# Exploring an antibody interface with a DUF1871 family protein

The target is a DUF1871 family protein from a Bacteroidales bacterium.

Target sequence: MEQKVTPNSLFDQVNALLSSWNPLEVPDYVADTEYKDYVYDILDILKSGKDMESYIYNDMFVRAMGLGPSESAEREISTLCRSIENVYKEYSKSYEKY

Starting antibody Fv, with each chain numbered sequentially: VH: QVQLQESGPGLVKPSETLSLTCTVSGGSVSSSGYSWGWIRQPPGKGLEWIGSIGHKGTTIYNPSLKSRVTISVDTSKNQFSLKMNSMTAADTAVYYCARLGWPESRSGSYYSGSYFDYWGQGTLVTVSS VL: QSALTQPPSVSGAPGQRVAISCTGSSANIGAGFDVHWYQQLPRTAPKLLIYGNNYRPSGVPDRFSGSQSGTSASLVITGLQPEDEADYFCQSRERRRLEQVFGTGTKVTVL

Co-folded model of the target and the binder:
Amino acid sequence: MEQKVTPNSLFDQVNALLSSWNPLEVPDYVADTEYKDYVYDILDILKSGKDMESYIYNDMFVRAMGLGPSESAEREISTLCRSIENVYKEYSKSYEKY
Amino acid sequence: QVQLQESGPGLVKPSETLSLTCTVSGGSVSSSGYSWGWIRQPPGKGLEWIGSIGHKGTTIYNPSLKSRVTISVDTSKNQFSLKMNSMTAADTAVYYCARLGWPESRSGSYYSGSYFDYWGQGTLVTVSS
Amino acid sequence: QSALTQPPSVSGAPGQRVAISCTGSSANIGAGFDVHWYQQLPRTAPKLLIYGNNYRPSGVPDRFSGSQSGTSASLVITGLQPEDEADYFCQSRERRRLEQVFGTGTKVTVL
């Protein structure tokens, strides 16, 4: 019997982007849960309009994860931020239709 | 049969930089799913994790040591290295290199954690005038 | 920041059972992270003894067992042998980063 597939939530879509990025280089099965606490923060930032790139770089990558700053990390995070914003924009369009 | 061997000086003067190298055999420092770590143990004391480097070169450091530690990898020599600046007598310890592994699948815990499955034999580093 | 707390020492006669506690916090063991255990024989490097709370690597006798509940973990040695006299360390991680945290260590003495 096939399981009913529900649409991906905004949480699930953002978690998939962080898990794919996987800056801690954990195994794939770990990555799907490793970044969940950060997703909650990112969702709050999207709603508030605060600086998401600063959060991901300074608060998440450097402070929380203890990773070293680099130009390649800055570019990866900029790309990630655009992807998250696109997901949020498309999700908001679907929500507004109701 | 992964084996790890530390090499470097056994004596370092105060304020100088410690430089250690771990040579890996029976496996590759580039192996996916593994990270490579440094741990130290002052004589008669417990274990302190210094930092780790992942197979893609991502480094993670103990926050208390981060300002003076650099870990790097040399894939052509199958080695990873530790540099620690501004050494003091408090840094006298046996220094171990080790491989970090992960469980093959999620166990009974909600979050998995890595563990050190292979260790070098350790090298004593003394910080003295 | 803070190490996992272990008793400094435990002792037992050959054949007896000893247990070693490893107490953490809501930031590590209590957040649901695995606990791993290491045996360090005198003048040797640590050796992985238990991983993922209760799994034994190949070559580790089944008299060693681990468990985890709440913010604490336990290593149990049954049928204590003279060769079990060693230091034992637990290890886990912090929730917000891949910070590795070791226990304070326990010396097991065989009487």
């Amino acid at each position: 019997m096939e399981q009913k597939v529900t649409p991906n939530s905004l949480f699930d879509q953002v978690n998939a982007l962080l898990s794919s990025w996987n800056p801690l280089e954990v195994p794939d099965y770990v990555a799907d849960t490793e970044y969940k606490d950060y997703v909650y923060d990112i969702l709050d930032i999207l709603k508030s309009g605060k600086d998401m790139e600063s959060y991901i770089y300074n608060d998440m990558f450097v402070r929380a994860m203890g990773l070293g700053p680099s130009e390649s990390a800055e570019r990866e995070i900029s790309t990630l931020c655009r992807s998250i914003e696109n997901v949020y924009k498309e999700y908001s369009k679907s929500y507004e239709k109701y | 049969q992964v084996q790890l061997q530390e090499s470097g000086p056994g004596l370092v003067k105060p304020s100088e930089t410690l430089s250690l190298t771990c040579t890996v055999s029976g496996g590759s420092v580039s192996s996916s799913g593994y990270s490579w770590g440094w741990i130290r143990q002052p004589p008669g004391k417990g274990l302190e994790w210094i930092g780790s480097i992942g197979h893609k070169g991502t480094t993670i450091y103990n926050p208390s040591l981060k300002s003076r530690v650099t870990i790097s990898v040399d894939t052509s020599k199958n080695q990873f290295s530790l540099k620690m600046n501004s050494m003091t007598a408090a840094d006298t310890a046996v220094y171990y290199c080790a491989r970090l592994g992960w469980p093959e699948s999620r166990s009974g815990s909600y979050y998995s954690g890595s563990y050190f499955d292979y260790w070098g034999q350790g090298t004593l580093v003394t910080v003295s005038s | 920041q803070s190490a996992l707390t272990q008793p400094p020492s435990v002792s037992g006669a050959p054949g007896q059972r000893v247990a070693i506690s490893c107490t953490g916090s809501s930031a590590n063991i209590g957040a649901g992270f695995d606990v791993h255990w290491y045996q360090q024989l005198p003048r040797t490097a640590p050796k992985l003894l238990i991983y993922g709370n209760n799994y034994r690597p190949s070559g580790v006798p089944d008299r060693f067992s681990g468990s985890q509940s709440g913010t604490s973990a336990s290593l149990v040695i049954t049928g204590l042998q003279p060769e079990d006299e060693a230091d034992y360390f637990c290890q886990s991680r912090e929730r917000r980063r891949l910070e590795q945290v070791f226990g304070t260590g326990t010396k097991v003495t065989v009487l």

All structures and binding effects here are computed predictions, not measurements.

## 1. Light leucine 98 to isoleucine

Light Leu98, in CDR-L3, rests against target Leu24 and Val26. Does isoleucine make the antibody stickier?

Prediction: No, about equally sticky, so the starting design remains the incumbent, the best so far.

Ile98 keeps target Leu24 and trades Val26 for Met65. Hydrogen bonds to target Asp37 appear elsewhere while one to Ala64 disappears, so gains and losses may cancel.

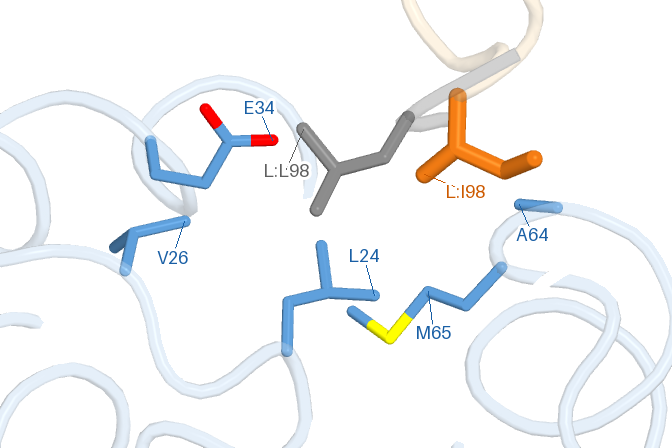
Light leucine 98 (gray) to isoleucine (orange), with target Leu24, Val26 and Met65 among the blue residues. The close-ups each come from a single predicted structure, whose polar contacts are dashed; some don't hold up in repeat predictions, and the text doesn't count them.

## 2. Heavy tyrosine 110 to tryptophan

Heavy Tyr110, in CDR-H3, has no consistent contact with the target. How does tryptophan change affinity?

Prediction: It probably leaves it unchanged, and tyrosine stays.

The larger ring finds no stable partner either, so its extra surface apparently goes unused.

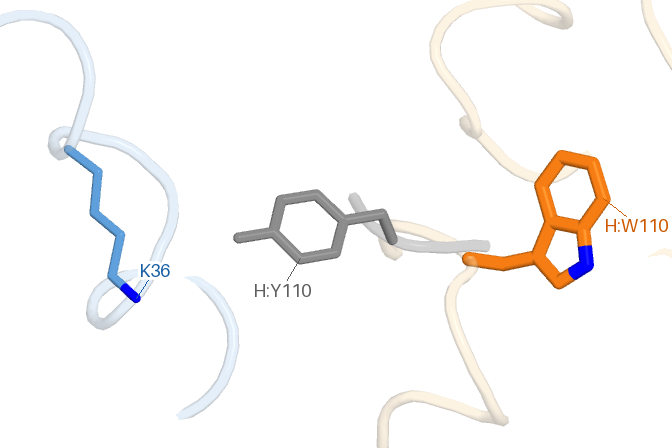
Heavy tyrosine 110 to tryptophan, with target Lys36.

## 3. Heavy serine 112 to alanine

Heavy Ser112, in CDR-H3, grazes target Tyr29 and Val30. Is the alanine mutant a stronger or weaker binder than the incumbent?

Prediction: Neither; it should bind equivalently. Serine stays.

Ala112 settles against target Tyr29 and heavy His55 meets target Glu25, but light Leu98 loses target Val26. The serine hydroxyl seems dispensable.

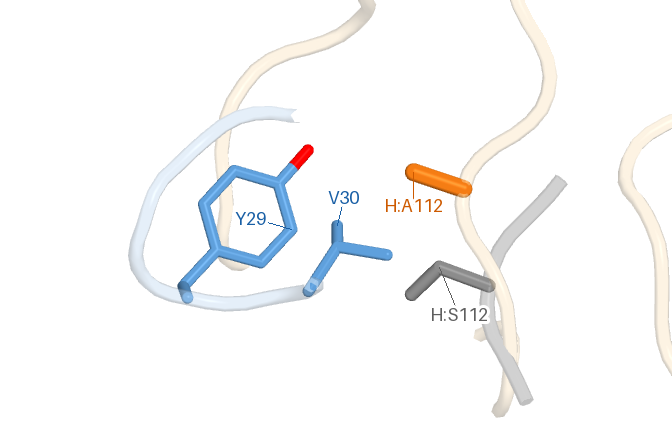
Heavy serine 112 to alanine, with target Tyr29 and Val30.

## 4. Heavy glycine 33 to asparagine

Heavy Gly33, in CDR-H1, makes no lasting target contact. What does asparagine do to complex formation?

Prediction: Complex formation is favored, and this mutant becomes the incumbent.

Asn33 only brushes target Pro27 and Tyr29. However, heavy Trp102 gains a backbone hydrogen bond to target Tyr29, and heavy Tyr111 a hydrogen bond to target Asp37, while heavy Arg106 stops leaning on Tyr29. The benefit may be indirect, with asparagine helping to position the neighboring CDR-H3 loop.

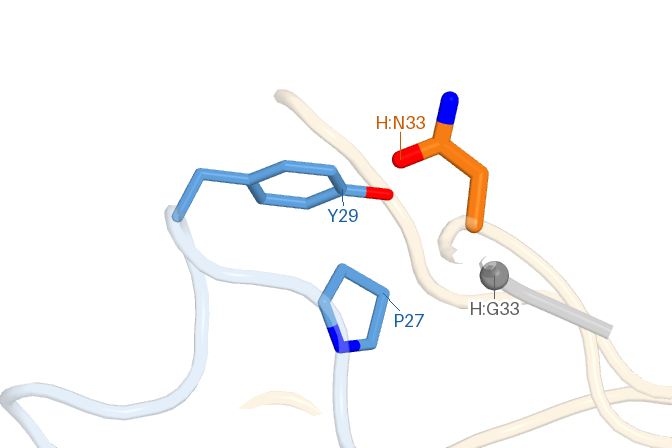
Heavy glycine 33 to asparagine, with target Pro27 and Tyr29.

## 5. Heavy serine 112 to threonine

In the new incumbent, heavy Ser112 lies against target Val30. What should we expect threonine to do to binding strength?

Prediction: Probably nothing. Serine is retained.

Thr112 touches the same valine, and its added methyl group finds no new partner. As with alanine, a small change in size seems tolerated.

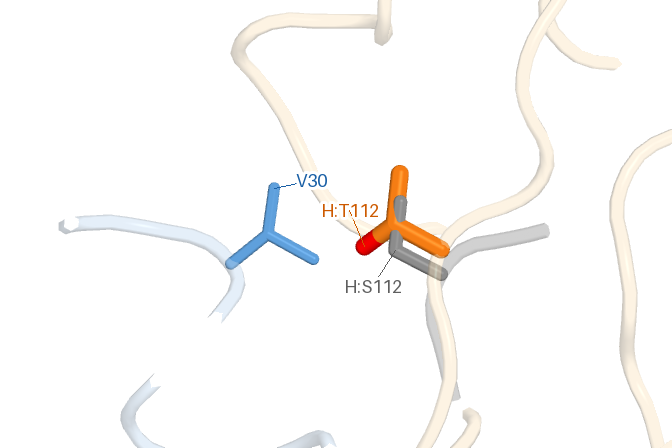
Heavy serine 112 to threonine, with target Val30.

## 6. Heavy glycine 57 to aspartate

Heavy Gly57, in CDR-H2, is in marginal contact with target Glu25. What does aspartate do to binding?

Prediction: It impairs binding, so the incumbent keeps glycine.

Asp57 makes just as little contact. The likely problem is a negative charge placed near the target's glutamate. Losing glycine's flexibility could also strain a loop whose adjacent residues, heavy Lys56 and Thr58, both hydrogen-bond to that glutamate.

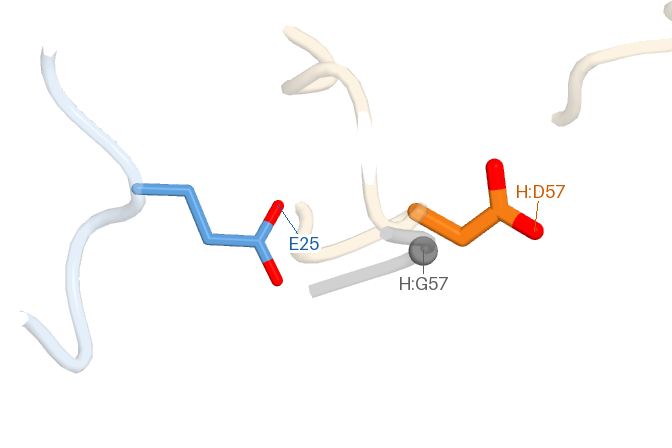
Heavy glycine 57 to aspartate, with target Glu25.

## 7. Heavy glutamate 104 to methionine

Heavy Glu104, in CDR-H3, leans on target Tyr29. Does methionine make the antibody stickier?

Prediction: No, about equally sticky. Glutamate stays.

Met104 leans on the same tyrosine. Both side chains can offer methylene groups to an aromatic ring, which may be why the charge matters little.

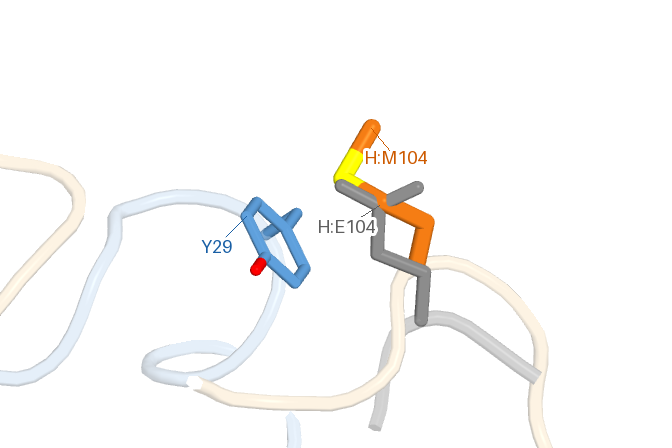
Heavy glutamate 104 to methionine, with target Tyr29.

## 8. Heavy tryptophan 102 to leucine

Heavy Trp102, in CDR-H3, contacts target Val26, Pro27, Tyr29 and Val30, and its backbone hydrogen-bonds to Tyr29. How does leucine change affinity?

Prediction: It probably lowers it sharply, and the replacement is dropped.

The mutant cannot be placed reliably on the target, so its contacts are unknown. Leucine is hydrophobic too, but presumably too small to cover a patch that the broad indole ring spans from loop to helix.

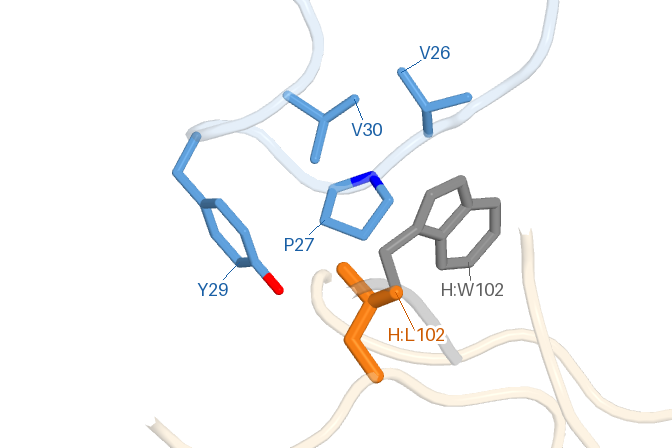
Heavy tryptophan 102 to leucine, with target Val26, Pro27, Tyr29 and Val30.

## 9. Heavy tyrosine 111 to proline

Heavy Tyr111, in CDR-H3, hydrogen-bonds to target Asp37. Does the proline mutant bind more strongly or more weakly than the incumbent?

Prediction: Neither; the two are comparable, and tyrosine remains.

Pro111 gives up the hydrogen bond and sits against target Thr33 and Glu34. That packing may make up for the loss.

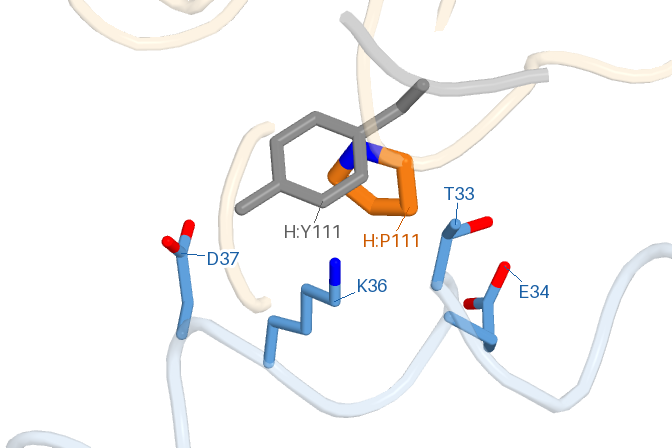
Heavy tyrosine 111 to proline, with target Thr33, Glu34, Lys36 and Asp37.

## 10. Light arginine 93 to asparagine

Light Arg93, in CDR-L3, forms a salt bridge with target Glu34. How does complex formation respond to asparagine?

Prediction: It is essentially unaffected. Arginine stays.

Asn93 has no stable target contact, and light Arg95 also loses its salt bridge to target Asp37, which gains a hydrogen bond from heavy Tyr110. These bridges may contribute little overall, since pairing charges means giving up some favorable contact with water.

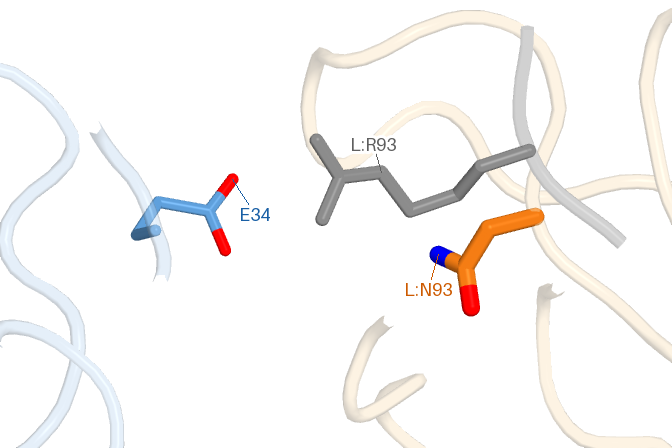
Light arginine 93 to asparagine, with target Glu34.

## 11. Light leucine 98 to isoleucine, alongside heavy Asn33

With heavy Asn33 present, light Leu98 touches only target Leu24. What, if anything, should isoleucine do to binding strength here?

Prediction: Probably strengthen it. The new incumbent carries heavy Asn33 and light Ile98.

Ile98 reaches target Leu24 and Met65, while light Arg96 nestles against target Asp37 and hydrogen-bonds to its backbone. Isoleucine branches closer to the main chain, which may suit this hydrophobic patch. Yet most of these contacts also appear in mutant 1 without benefit, so they do not fully explain why the effect seems to depend on Asn33.

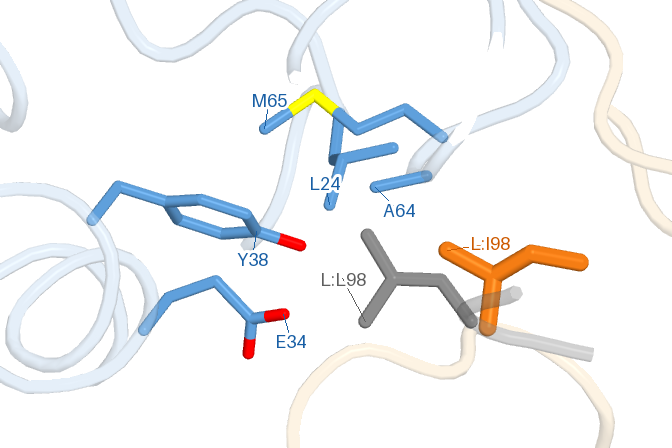
Light leucine 98 to isoleucine, with target Leu24, Tyr38 and Met65.

## 12. Heavy glycine 54 to alanine

Heavy Gly54, in CDR-H2, scarcely reaches target Glu25. What effect does alanine have on binding?

Prediction: It enhances binding, and Ala54 joins the incumbent.

Alanine now fits against target Glu25. Its methyl group probably fills a small gap without adding charge, and it may also stiffen the loop.

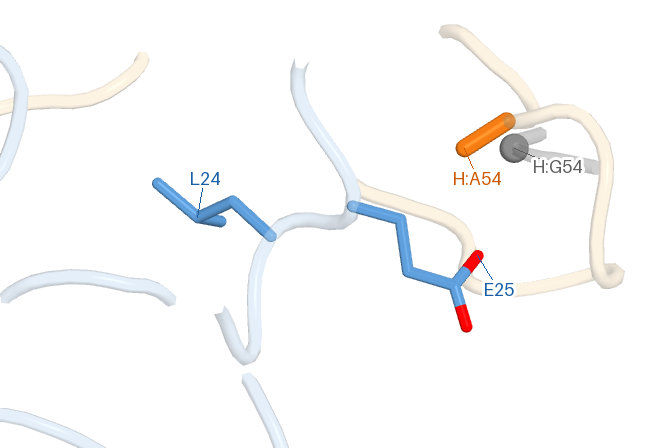
Heavy glycine 54 to alanine, with target Leu24 and Glu25.

## 13. Heavy glutamate 104 to valine

Heavy Glu104 still rests on target Tyr29. Does valine make the antibody stickier?

Prediction: No, about equally sticky. The incumbent stands.

The shorter Val104 only skims the tyrosine. Together with the methionine mutant, this suggests that neither charge nor close packing matters much here.

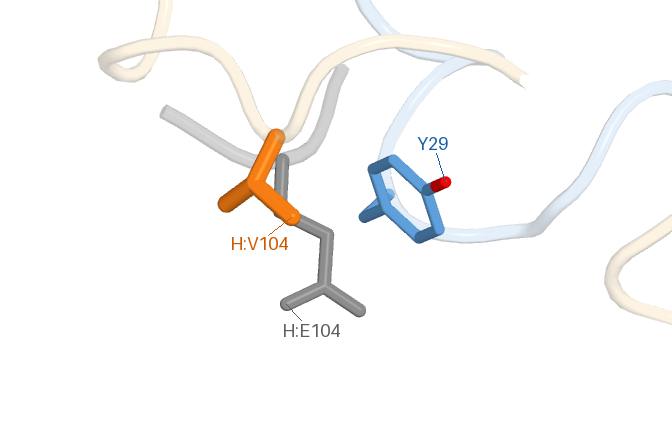
Heavy glutamate 104 to valine, with target Tyr29.

## 14. Heavy threonine 58 to serine

Heavy Thr58, in CDR-H2, presses against target Glu25 and hydrogen-bonds to it through both backbone and side chain. How does serine change affinity?

Prediction: It probably lowers it, so threonine stays.

Ser58 keeps the packing and the backbone bond, but its hydroxyl switches to the backbone of target Pro23. Threonine's methyl group likely helps aim the hydroxyl at the charged glutamate.

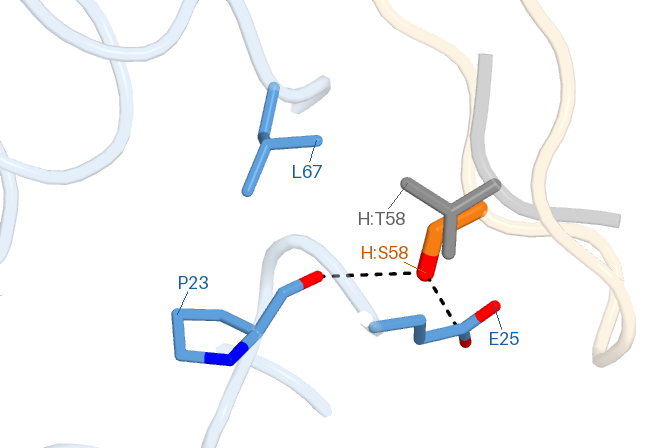
Heavy threonine 58 to serine, with target Pro23, Glu25 and Leu67.

## 15. Light isoleucine 98 to leucine

Light Ile98 contacts target Leu24 and Met65. Does returning to leucine give a stronger or weaker binder than the incumbent?

Prediction: A weaker one. Isoleucine is kept.

Leu98 loses target Met65, light Arg96 loses its bond to the backbone of target Asp37, and heavy Tyr110 leaves target Lys36. New contacts from light Arg96 and Arg97 to target Tyr38 and Ala64 apparently fail to compensate, in agreement with mutant 11.

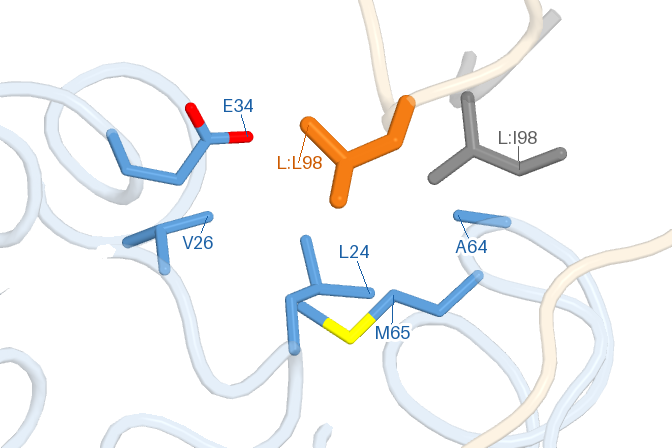
Light isoleucine 98 to leucine, with target Leu24, Ala64 and Met65.

## 16. Light isoleucine 98 to arginine

Light Ile98 again starts out against target Leu24 and Met65, with the acidic Glu34 nearby. What does arginine do to complex formation?

Prediction: Complex formation is disfavored, and isoleucine stays.

Arg98 keeps target Leu24, forms a salt bridge with Glu34 and bonds to its backbone, and both touches and hydrogen-bonds to Tyr38. But the Met65, Lys36 and Asp37 backbone contacts vanish, as with leucine. The new polar interactions probably cannot repay those losses and the cost of partly burying a charge.

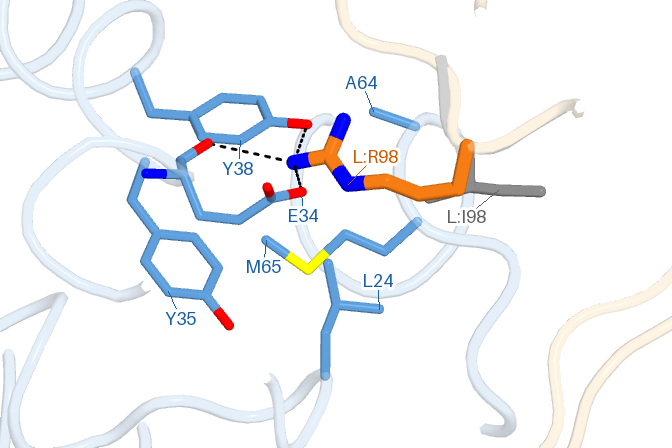
Light isoleucine 98 to arginine, with target Leu24, Glu34, Tyr38 and Met65.

## What this target wants from a binder

The best design combines heavy glycine 33 to asparagine, heavy glycine 54 to alanine and light leucine 98 to isoleucine. It is predicted to bind far better than the start, and its interface is modelled with confidence.

Final design: VH: QVQLQESGPGLVKPSETLSLTCTVSGGSVSSSNYSWGWIRQPPGKGLEWIGSIAHKGTTIYNPSLKSRVTISVDTSKNQFSLKMNSMTAADTAVYYCARLGWPESRSGSYYSGSYFDYWGQGTLVTVSS VL: QSALTQPPSVSGAPGQRVAISCTGSSANIGAGFDVHWYQQLPRTAPKLLIYGNNYRPSGVPDRFSGSQSGTSASLVITGLQPEDEADYFCQSRERRRIEQVFGTGTKVTVL

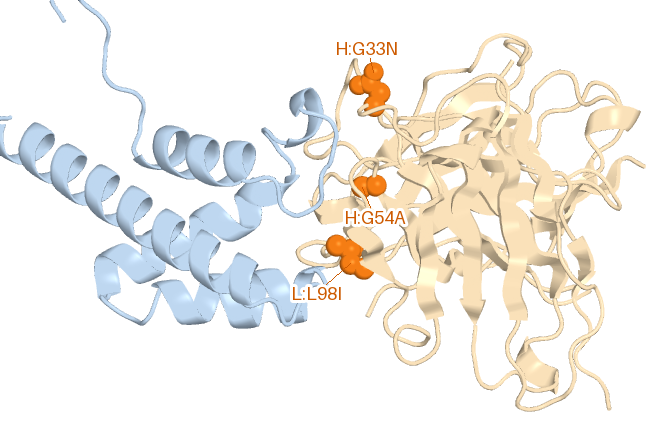
The final complex, with the target pale blue, the antibody pale orange and the replaced side chains as orange spheres.

The predictions favor three main points of attachment. At heavy 102, tryptophan's large aromatic ring covers target Val26, Pro27, Tyr29 and Val30. Around target Glu25, CDR-H2 does best with a small alanine at heavy 54, glycine at 57 and threonine at 58, with backbone hydrogen bonds from Lys56 and Thr58. At light 98, the branched, hydrophobic isoleucine suits target Leu24 and Met65 once heavy 33 is asparagine, a residue that seems to help indirectly.

Light Arg93, Arg95 and Arg96 pair with the target's acidic Glu34, Asp37 and Asp41, although the first two bridges appear expendable. Heavy 104, 110, 111 and 112 tolerate the replacements tried but gain nothing from them.

The predictions argue against shrinking heavy Trp102 to leucine, placing an acid at heavy 57, removing the methyl group of heavy Thr58, or trading the hydrophobic fit of light Ile98 for extra polar contacts.